Editing a minibinder against a DUF4258 protein

The target was a DUF4258 domain-containing protein from Bacillota, possibly a single domain of it. Its site combined hydrophobic strand residues, a positively charged helix, and loops bearing aromatic and charged side chains.

Target sequence: MDTIKIEDIQALCNARKIIWSSHCAQRLIKRNIPKADVKNALLNGEIIEQYPTDYPYPSCLVLGLTLKQLYLHVVGAIGNEALFMITAYYPNRDKWMPDFKTRKEQKQ

Starting 71-residue minibinder: VDDDEKELERYRRRVRKLGKPVEEEVKKIKDPEKRKKVREDFFFLIADNVEKLDDKELLEEAKKLLKKALQ

Folding the sequences together gives this model.
């Protein structure tokens, strides 16, 4: 099982080796999330969850900030010397503590 | 209403559920470049179709990817 280092994500981002799935690109448009804000969140963010058993590539959840300093969650996978973008969204307090790093426990 | 975290949960469940039988077949492919391509094609199949296809439909498409690679 592979874990991802934030430095590896940042290196791929700086090398412009980001691949956007069609679905991810459409969701960014619908959510009004510019790709620049996703890149900023990756370059200045931290990995808060690891998904090492995801197939075919390990993936992770990054917490970072948009250029306007809003919290953003970004999910990506690393394989074949590229960062594959899965999704990005503004996190919701329904499931996250105020730091957006810690999940609230599910009741019921 | 769209729920980004539920969509992520659907994506992750599907890659784990379908990924195991797919990897079992990918390992039988002798050509490493074909293995790499099947894995990449599977990534996009799931990522681009999480809202469009159910698990049965996704499995059928994954079988097509494997069949093509084994020819």
């Amino acid at each position: 099982m592979d874990t991802i280092k934030i430095e590896d994500i940042q290196a791929l981002c700086n090398a412009r080796k980001i691949i956007w799935s069609s679905h991810c690109a459409q969701r960014l448009i619908k959510r009004n999330i510019p790709k620049a804000d996703v890149k900023n969140a990756l370059l200045n963010g931290e990995i808060i969850e690891q998904y090492p058993t995801d197939y075919p590539y390990p993936s992770c959840l990054v917490l970072g900030l948009t250029l306007k300093q809003l919290y953003l969650h970004v999910v990506g996978a690393i394989g074949n010397e590229a960062l594959f973008m899965i999704t990005a969204y503004y996190p919701n307090r329904d499931k996250w503590m105020p730091d957006f790093k810690t999940r609230k426990e599910q009741k019921q | 209403v769209d729920d980004d975290e539920k969509e992520l949960e659907r994506y992750r469940r599907r890659v784990r559920k379908l990924g195991k039988p797919v990897e079992e077949e990918v390992k039988k492919i002798k050509d490493p470049e074909k293995r790499k391509k099947v894995r990449e094609d599977f990534f996009f199949l799931i990522a681009d179709n999480v809202e469009k296809l159910d698990d049965k439909e996704l499995l059928e498409e994954a079988k097509k990817l494997l069949k093509k690679a084994l020819q």

All complexes were modeled, and all binding outcomes were predicted from them rather than measured. Edited residues belonged to the binder, and their contact partners to the target. Each round was built on and compared with the current lead, initially the starting design, and edits were carried forward only where stated.

Round 1 made Asp4His/Glu5Arg/Arg12Tyr in the binder's first helix. Asp4 had formed salt bridges with target Arg27 and Arg31, Glu5 with Arg103, and Arg12 with Asp54. If these edits went ahead, the current lead was predicted to be much the better binder. His4 and Tyr12 kept contact without the bridges, while Arg5 sat near target Arg103, suggesting charge repulsion as one cost.

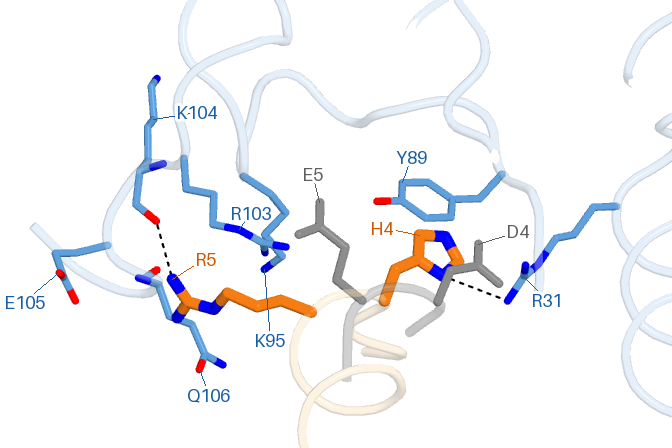
Glu5Arg and Asp4His, old side chains gray and new ones orange, with target residues including Arg31, Tyr89 and Arg103 in blue. The close-ups each come from a single predicted structure, whose polar contacts are dashed; a bond that most other predictions lack is treated as absent in the text.

Round 2 tried Gly19Met/Asp48Tyr. Gly19 had grazed target Tyr55, and Asp48, in the second helix, had hydrogen-bonded to the backbone of Ser22 and His23. Once the edits were made, the modeled interaction was undermined. Met19 lay against Tyr55 and Pro56, and Tyr48 against Ile19, with a backbone hydrogen bond to Ser22. The added packing probably could not replace the aspartate's hydrogen bonding.

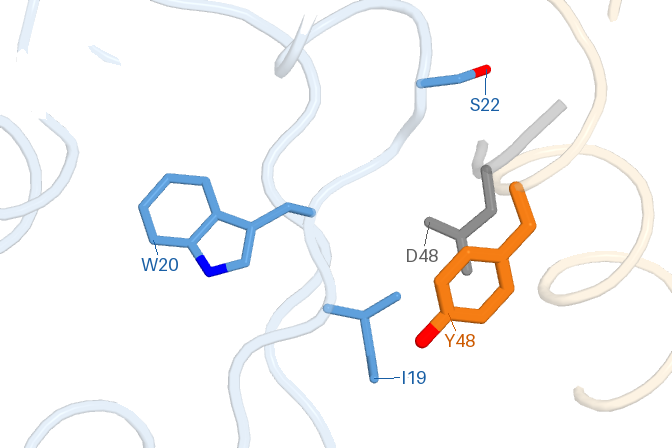
Asp48Tyr with target Ile19, Trp20 and Ser22, the old binder overlaid on the new pose.

Round 3 introduced Gly19Val/Val26Met/Phe44His. Gly19 and Val26 had skirted target Tyr55, while Phe44 had rested on Ile19, Ser21 and Phe84. Our model suggested that the edits greatly hindered recognition. Val19 reached Tyr55, but His44 only brushed Ile19 and Trp20, perhaps being too polar for that patch.

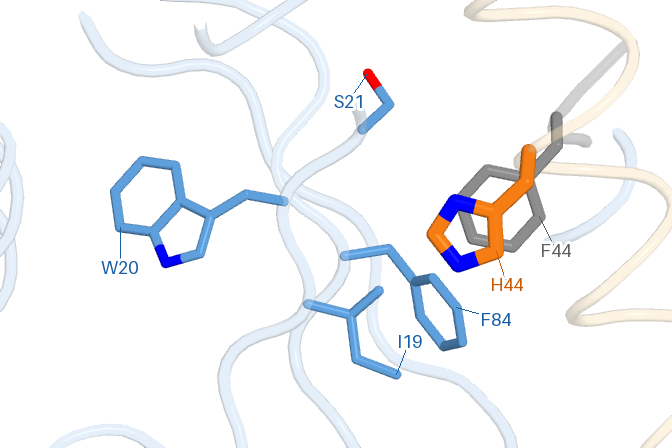
Phe44His with target Ile19, Trp20, Ser21 and Phe84.

Round 4 made Asp3Ala/Tyr11Phe/Val15Leu. Asp3 had scarcely met target Lys95, while Tyr11 had leaned on Ile86 and Val15 on Asp54. Here the edits lowered predicted binding. Phe11 kept Ile86, but Leu15 left Asp54, hinting that the longer side chain fitted less well.

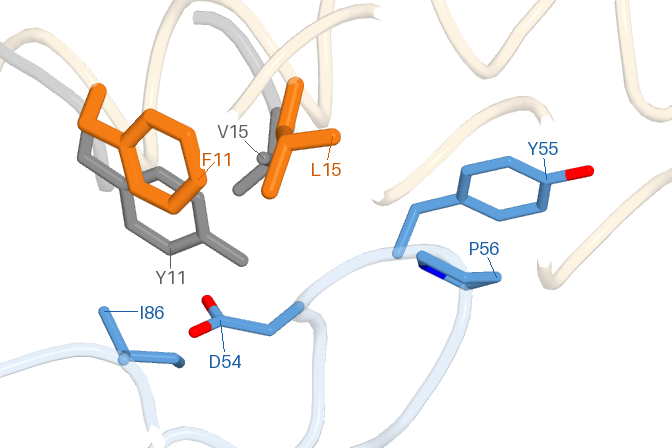
Val15Leu and Tyr11Phe with target Asp54, Tyr55, Pro56 and Ile86.

Round 5 tried Arg39Leu/Phe43Met in the second helix. Both old residues had touched target Pro56, and Phe43 also Phe84 and Ile86. Predicted affinity was flagged as down. Both replacements contacted Pro56 and Tyr57, but Met43 missed Ile86, and binder Asp48 lost its bond to His23. Those losses may have outweighed the new packing.

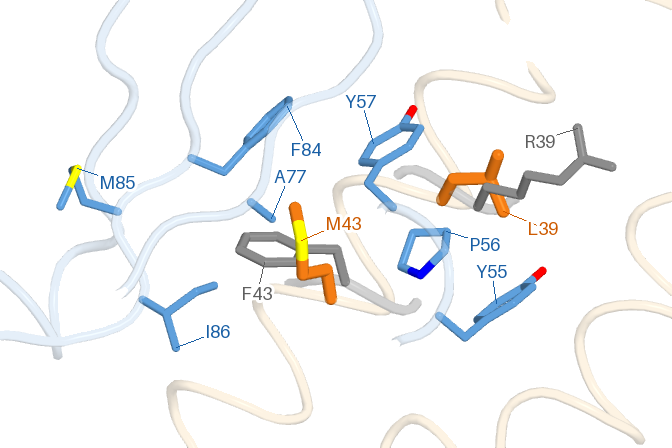
Phe43Met and Arg39Leu with target Pro56, Tyr57, Phe84 and Ile86.

Round 6 introduced Gly19Ser/Asp48His, where glycine had bordered target Tyr55 and aspartate had held the Ser22 and His23 backbone. If the pair went ahead, the current lead was expected to bind far better. Ser19 met Tyr55, but His48 made only glancing contacts. A small carboxylate likely suited that backbone better than a ring.

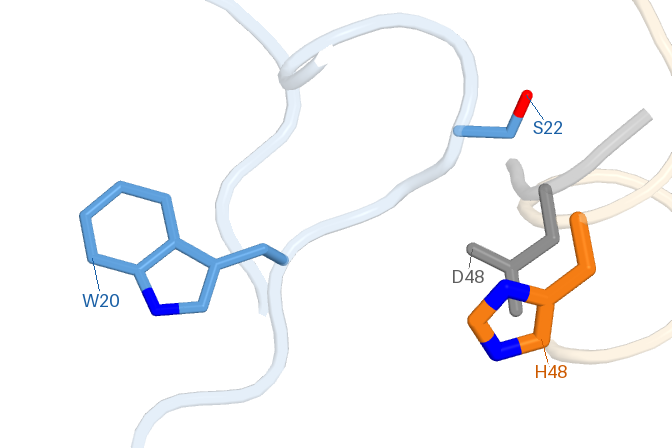
Asp48His with target Trp20 and Ser22, the old binder overlaid on the new pose.

Round 7 made Asp2Tyr/Arg16Asn/Phe42Asn. Asp2 had paired with target Lys30 and Arg31, and Arg16 with Asp54, while Phe42 had lain against Tyr55. Once these were changed, the computed interaction weakened. Tyr2 found no stable partner, and the asparagines hydrogen-bonded to Asp54 and Tyr55, possibly a poor exchange for charge pairing and aromatic packing.

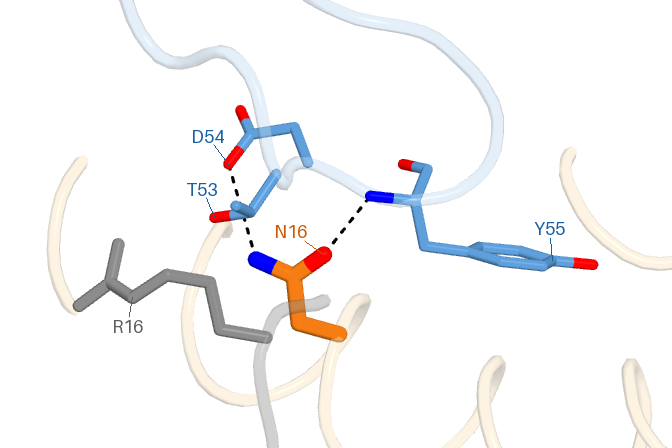
Arg16Asn with target Thr53, Asp54 and Tyr55.

Round 8 tried Phe44Asp/Glu51Phe. Phe44 had covered target Ile19, Ser21 and Phe84, and Glu51 had just reached His23. Our model suggested that recognition suffered badly. Phe51 settled against His23, but Asp44 kept only faint contact with Phe84. A short, charged side chain was presumably ill suited to this hydrophobic surface.

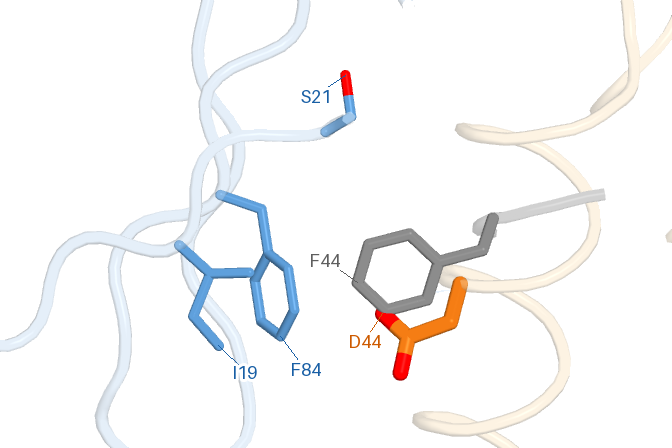
Phe44Asp with target Ile19, Ser21 and Phe84.

Round 9 introduced Asp2Glu/Gly19Ser/Phe44Ile. Asp2 had bridged target Lys30 and Arg31, Gly19 had neighbored Tyr55, and Phe44 had occupied the Ile19 patch. Here predicted binding fell. Ser19 contacted Tyr55, but Glu2 lost the bridges and Ile44 had no lasting contact, suggesting that preserving charge or hydrophobicity did not preserve fit.

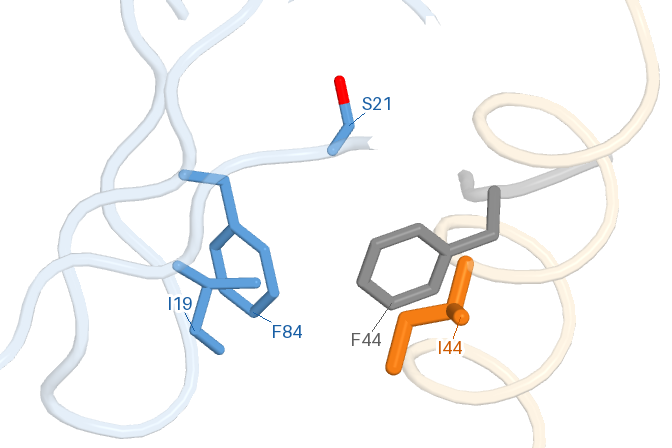
Phe44Ile with target Ile19, Ser21 and Phe84.

Round 10 made Val15Leu/Val50Leu. Val15 had sat against target Asp54, and Val50 had grazed His23. The affinity prediction came back lower. Leu50 remained peripheral, while Leu15 again gave up Asp54. Poor fit at position 15 was a plausible cause, though neither edit was tested alone.

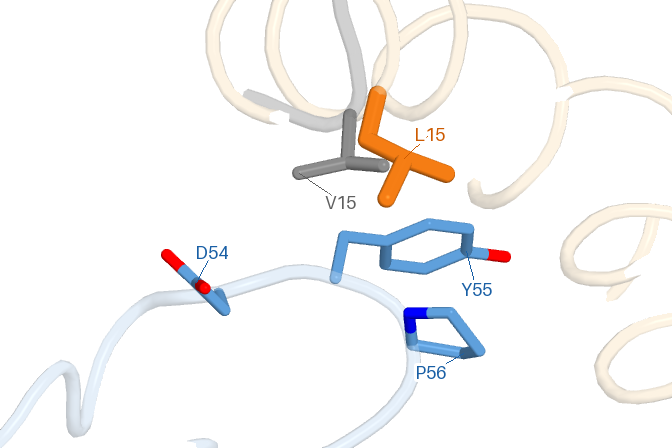
Val15Leu with target Asp54, Tyr55 and Pro56.

Round 11 tried Leu8Glu/Phe44Ile. Leu8 had touched target Val75, and Phe44 had touched Ile19, Ser21 and Phe84. If the edits went ahead, the current lead was predicted to be roughly matched. Glu8 formed salt bridges with Arg27 and Arg31 and hydrogen bonds with His23 and Thr87, which may have offset the disengagement of Ile44.

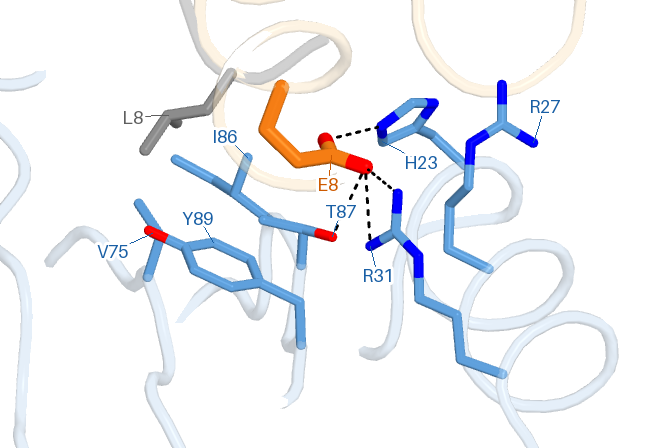
Leu8Glu with target His23, Arg27, Arg31, Val75 and Thr87.

Round 12 introduced Asp2Leu/Glu7Tyr. Asp2 had paired with target Lys30 and Arg31, while Glu7 had bridged to Arg27 and hydrogen-bonded to His23. Once the edits were made, the modeled interaction strengthened, and this became the current lead. Leu2 made a backbone hydrogen bond with Arg27, and Tyr7 nestled against His23 and Ile86. Ring packing may have been worth more than exposed salt bridges, although either edit could have contributed.

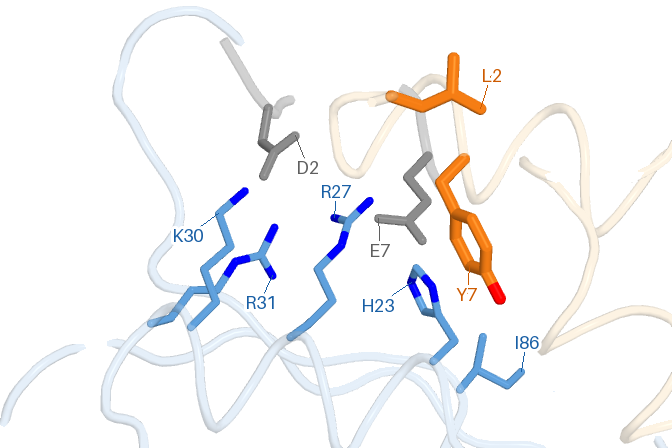
Glu7Tyr and Asp2Leu with target His23, Arg27, Lys30, Arg31 and Ile86.

Round 13 made Glu40Gln/Asp48Ser. Glu40 had rested on target Phe84, and Asp48 had bonded to the Ser22 and His23 backbone. Our model suggested that the pair severely hindered recognition. The binder could not be placed reliably, so no new contacts were available to explain why.

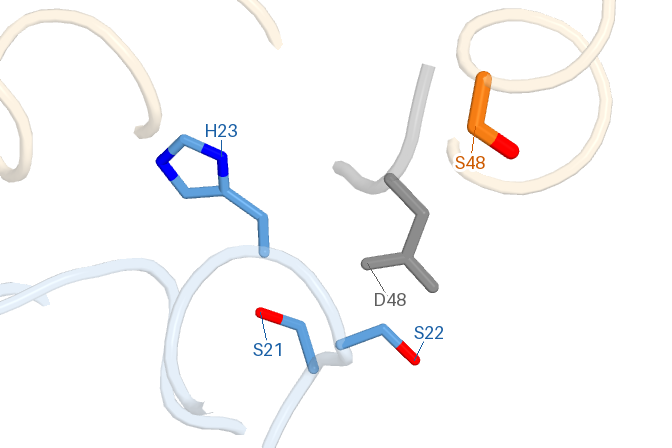
Asp48Ser with target Ser21, Ser22 and His23, the variant overlaid on the earlier pose.

Round 14 tried Asp4Trp/Phe44Thr/Glu51His. Asp4 had paired with target Arg27 and Arg31, and Glu51 with Arg27, while Phe44 had covered the Ile19 patch. Here predicted binding dropped sharply. Trp4 spread over both arginines and Tyr89, but Thr44 and His51 lacked steady partners, probably loosening the second helix's hold.

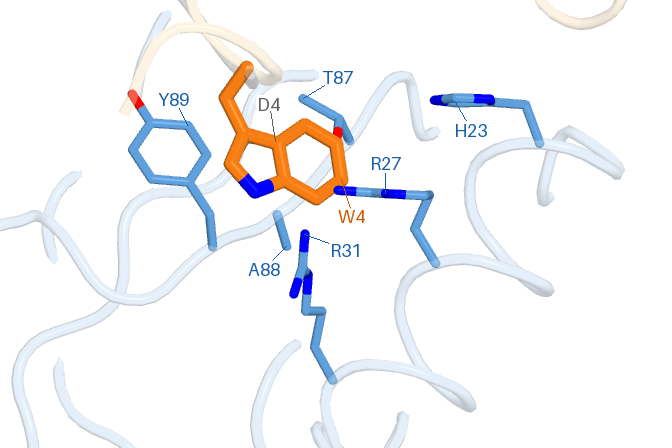
Asp4Trp with target Arg27, Arg31 and Tyr89.

Round 15 introduced Asp3Glu/Asp4Pro/Leu8Val. Asp3 had lacked a stable partner, Asp4 had engaged target Arg27, Arg31 and Tyr89, and Leu8 had touched Val75 and Thr87. Predicted affinity was flagged as up, and all three edits joined the current lead. Glu3 stayed free, Pro4 lay against Arg31 and Tyr89, and Val8 kept Val75. Binder Glu5 gained packing against Tyr89 and Trp96, and binder Tyr7 against Thr87. Proline often suits a helix's first turn, and together the edits may have seated this end better.

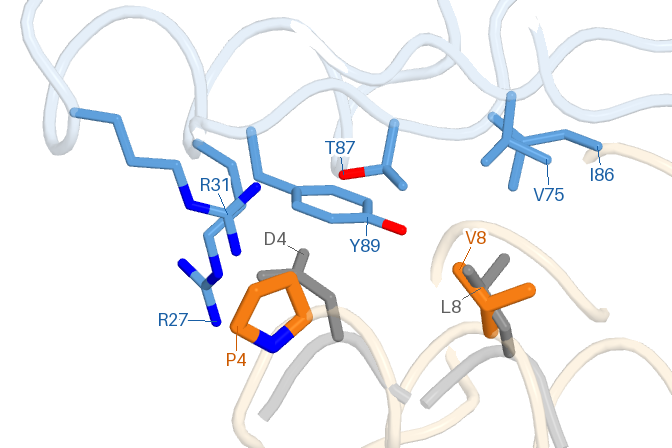
Asp4Pro and Leu8Val with target Arg31, Val75, Thr87 and Tyr89.

Round 16 made Glu5Asp/Glu51Asp. Glu5 had contacted target Tyr89, Lys95 and Trp96, and Glu51 had bridged to Arg27. If both went ahead, the current lead was expected to be about equaled. Asp5 retained a hydrogen bond to Trp96, while Asp51 lost the bridge, which apparently mattered little.

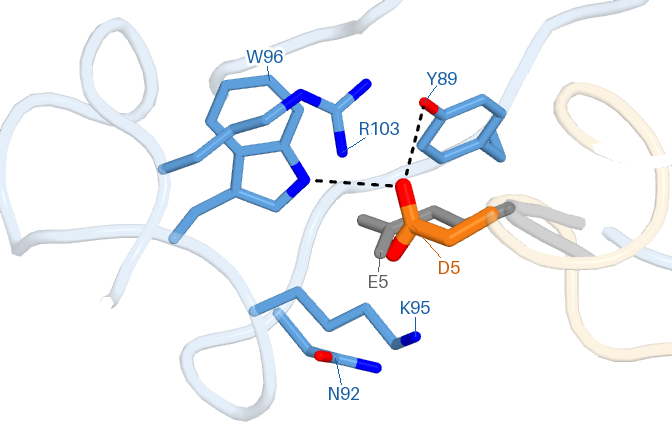
Glu5Asp with target Tyr89, Lys95 and Trp96.

Round 17 tried Tyr7Leu/Phe43Met. Tyr7 had touched target His23, Ile86 and Thr87, and Phe43 had touched Ser21, Pro56, Phe84 and Ile86. Once both were replaced, the computed interaction was largely preserved. Leu7 only brushed Arg31, while Met43 kept most of the packing and added Ala77. New contacts elsewhere, including binder Glu3 with Lys95, may have compensated.

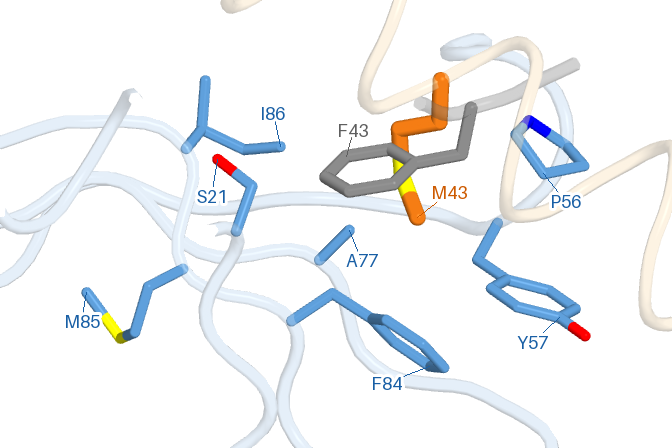
Phe43Met with target Pro56, Ala77, Phe84 and Ile86.

Round 18 introduced Glu5Phe/Arg39Leu/Glu40Trp. Glu5 had hydrogen-bonded to target Trp96, while Arg39 had leaned on Pro56 and Glu40 on Phe84. Our model suggested that recognition was greatly impaired. No dependable arrangement of the complex emerged, leaving the cause unresolved.

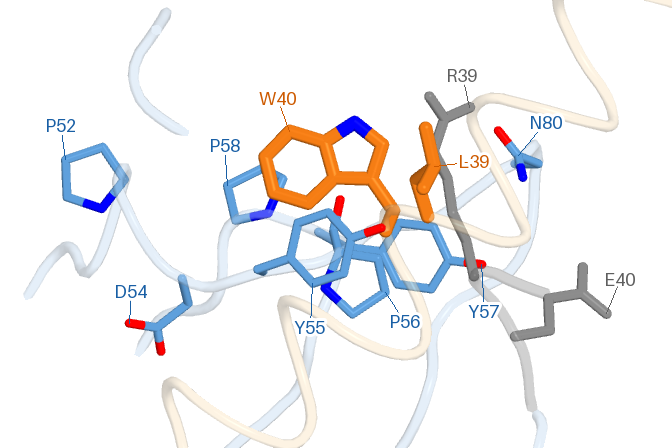
Glu40Trp and Arg39Leu with target Tyr55, Pro56 and Tyr57, the variant overlaid on the earlier pose.

The best design came from round 15 and carried Asp2Leu/Asp3Glu/Asp4Pro/Glu7Tyr/Leu8Val. It was predicted to bind far better than the start, with a confidently modeled interface.

Final sequence: VLEPEKYVERYRRRVRKLGKPVEEEVKKIKDPEKRKKVREDFFFLIADNVEKLDDKELLEEAKKLLKKALQ

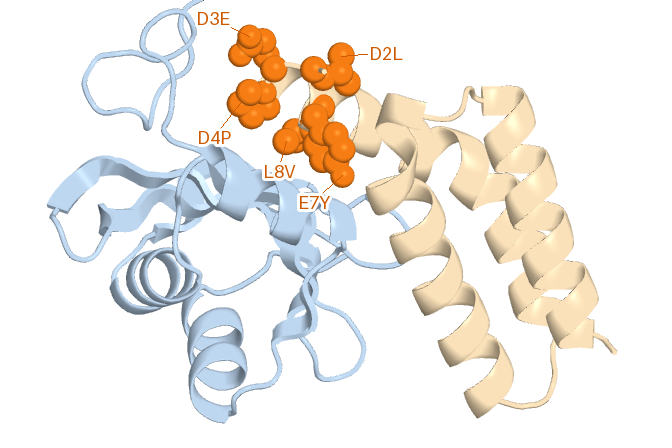
The final complex, with the target pale blue, the binder pale orange and side chains changed from the start as orange spheres.

The predictions favored packing at the start of the binder's first helix: proline at 4 against target Arg31 and Tyr89, tyrosine at 7 against His23 and Ile86, and valine at 8 against Val75. They also favored keeping an acid at 5 beside target Trp96, arginines at 12 and 16 and a compact valine at 15 around Asp54, and phenylalanine at 42 against Tyr55. Because edits came in groups, these preferences were inferences.

On the second helix, the predictions favored a large hydrophobic residue at 43 over target Pro56, Phe84 and Ile86, phenylalanine at 44 on the Ile19 patch, and aspartate at 48 against the Ser22 and His23 backbone. They argued against replacing binder Asp48, putting polar residues at 44 or a positive charge at 5, enlarging positions 15 or 19, and disturbing binder Arg39 or Glu40.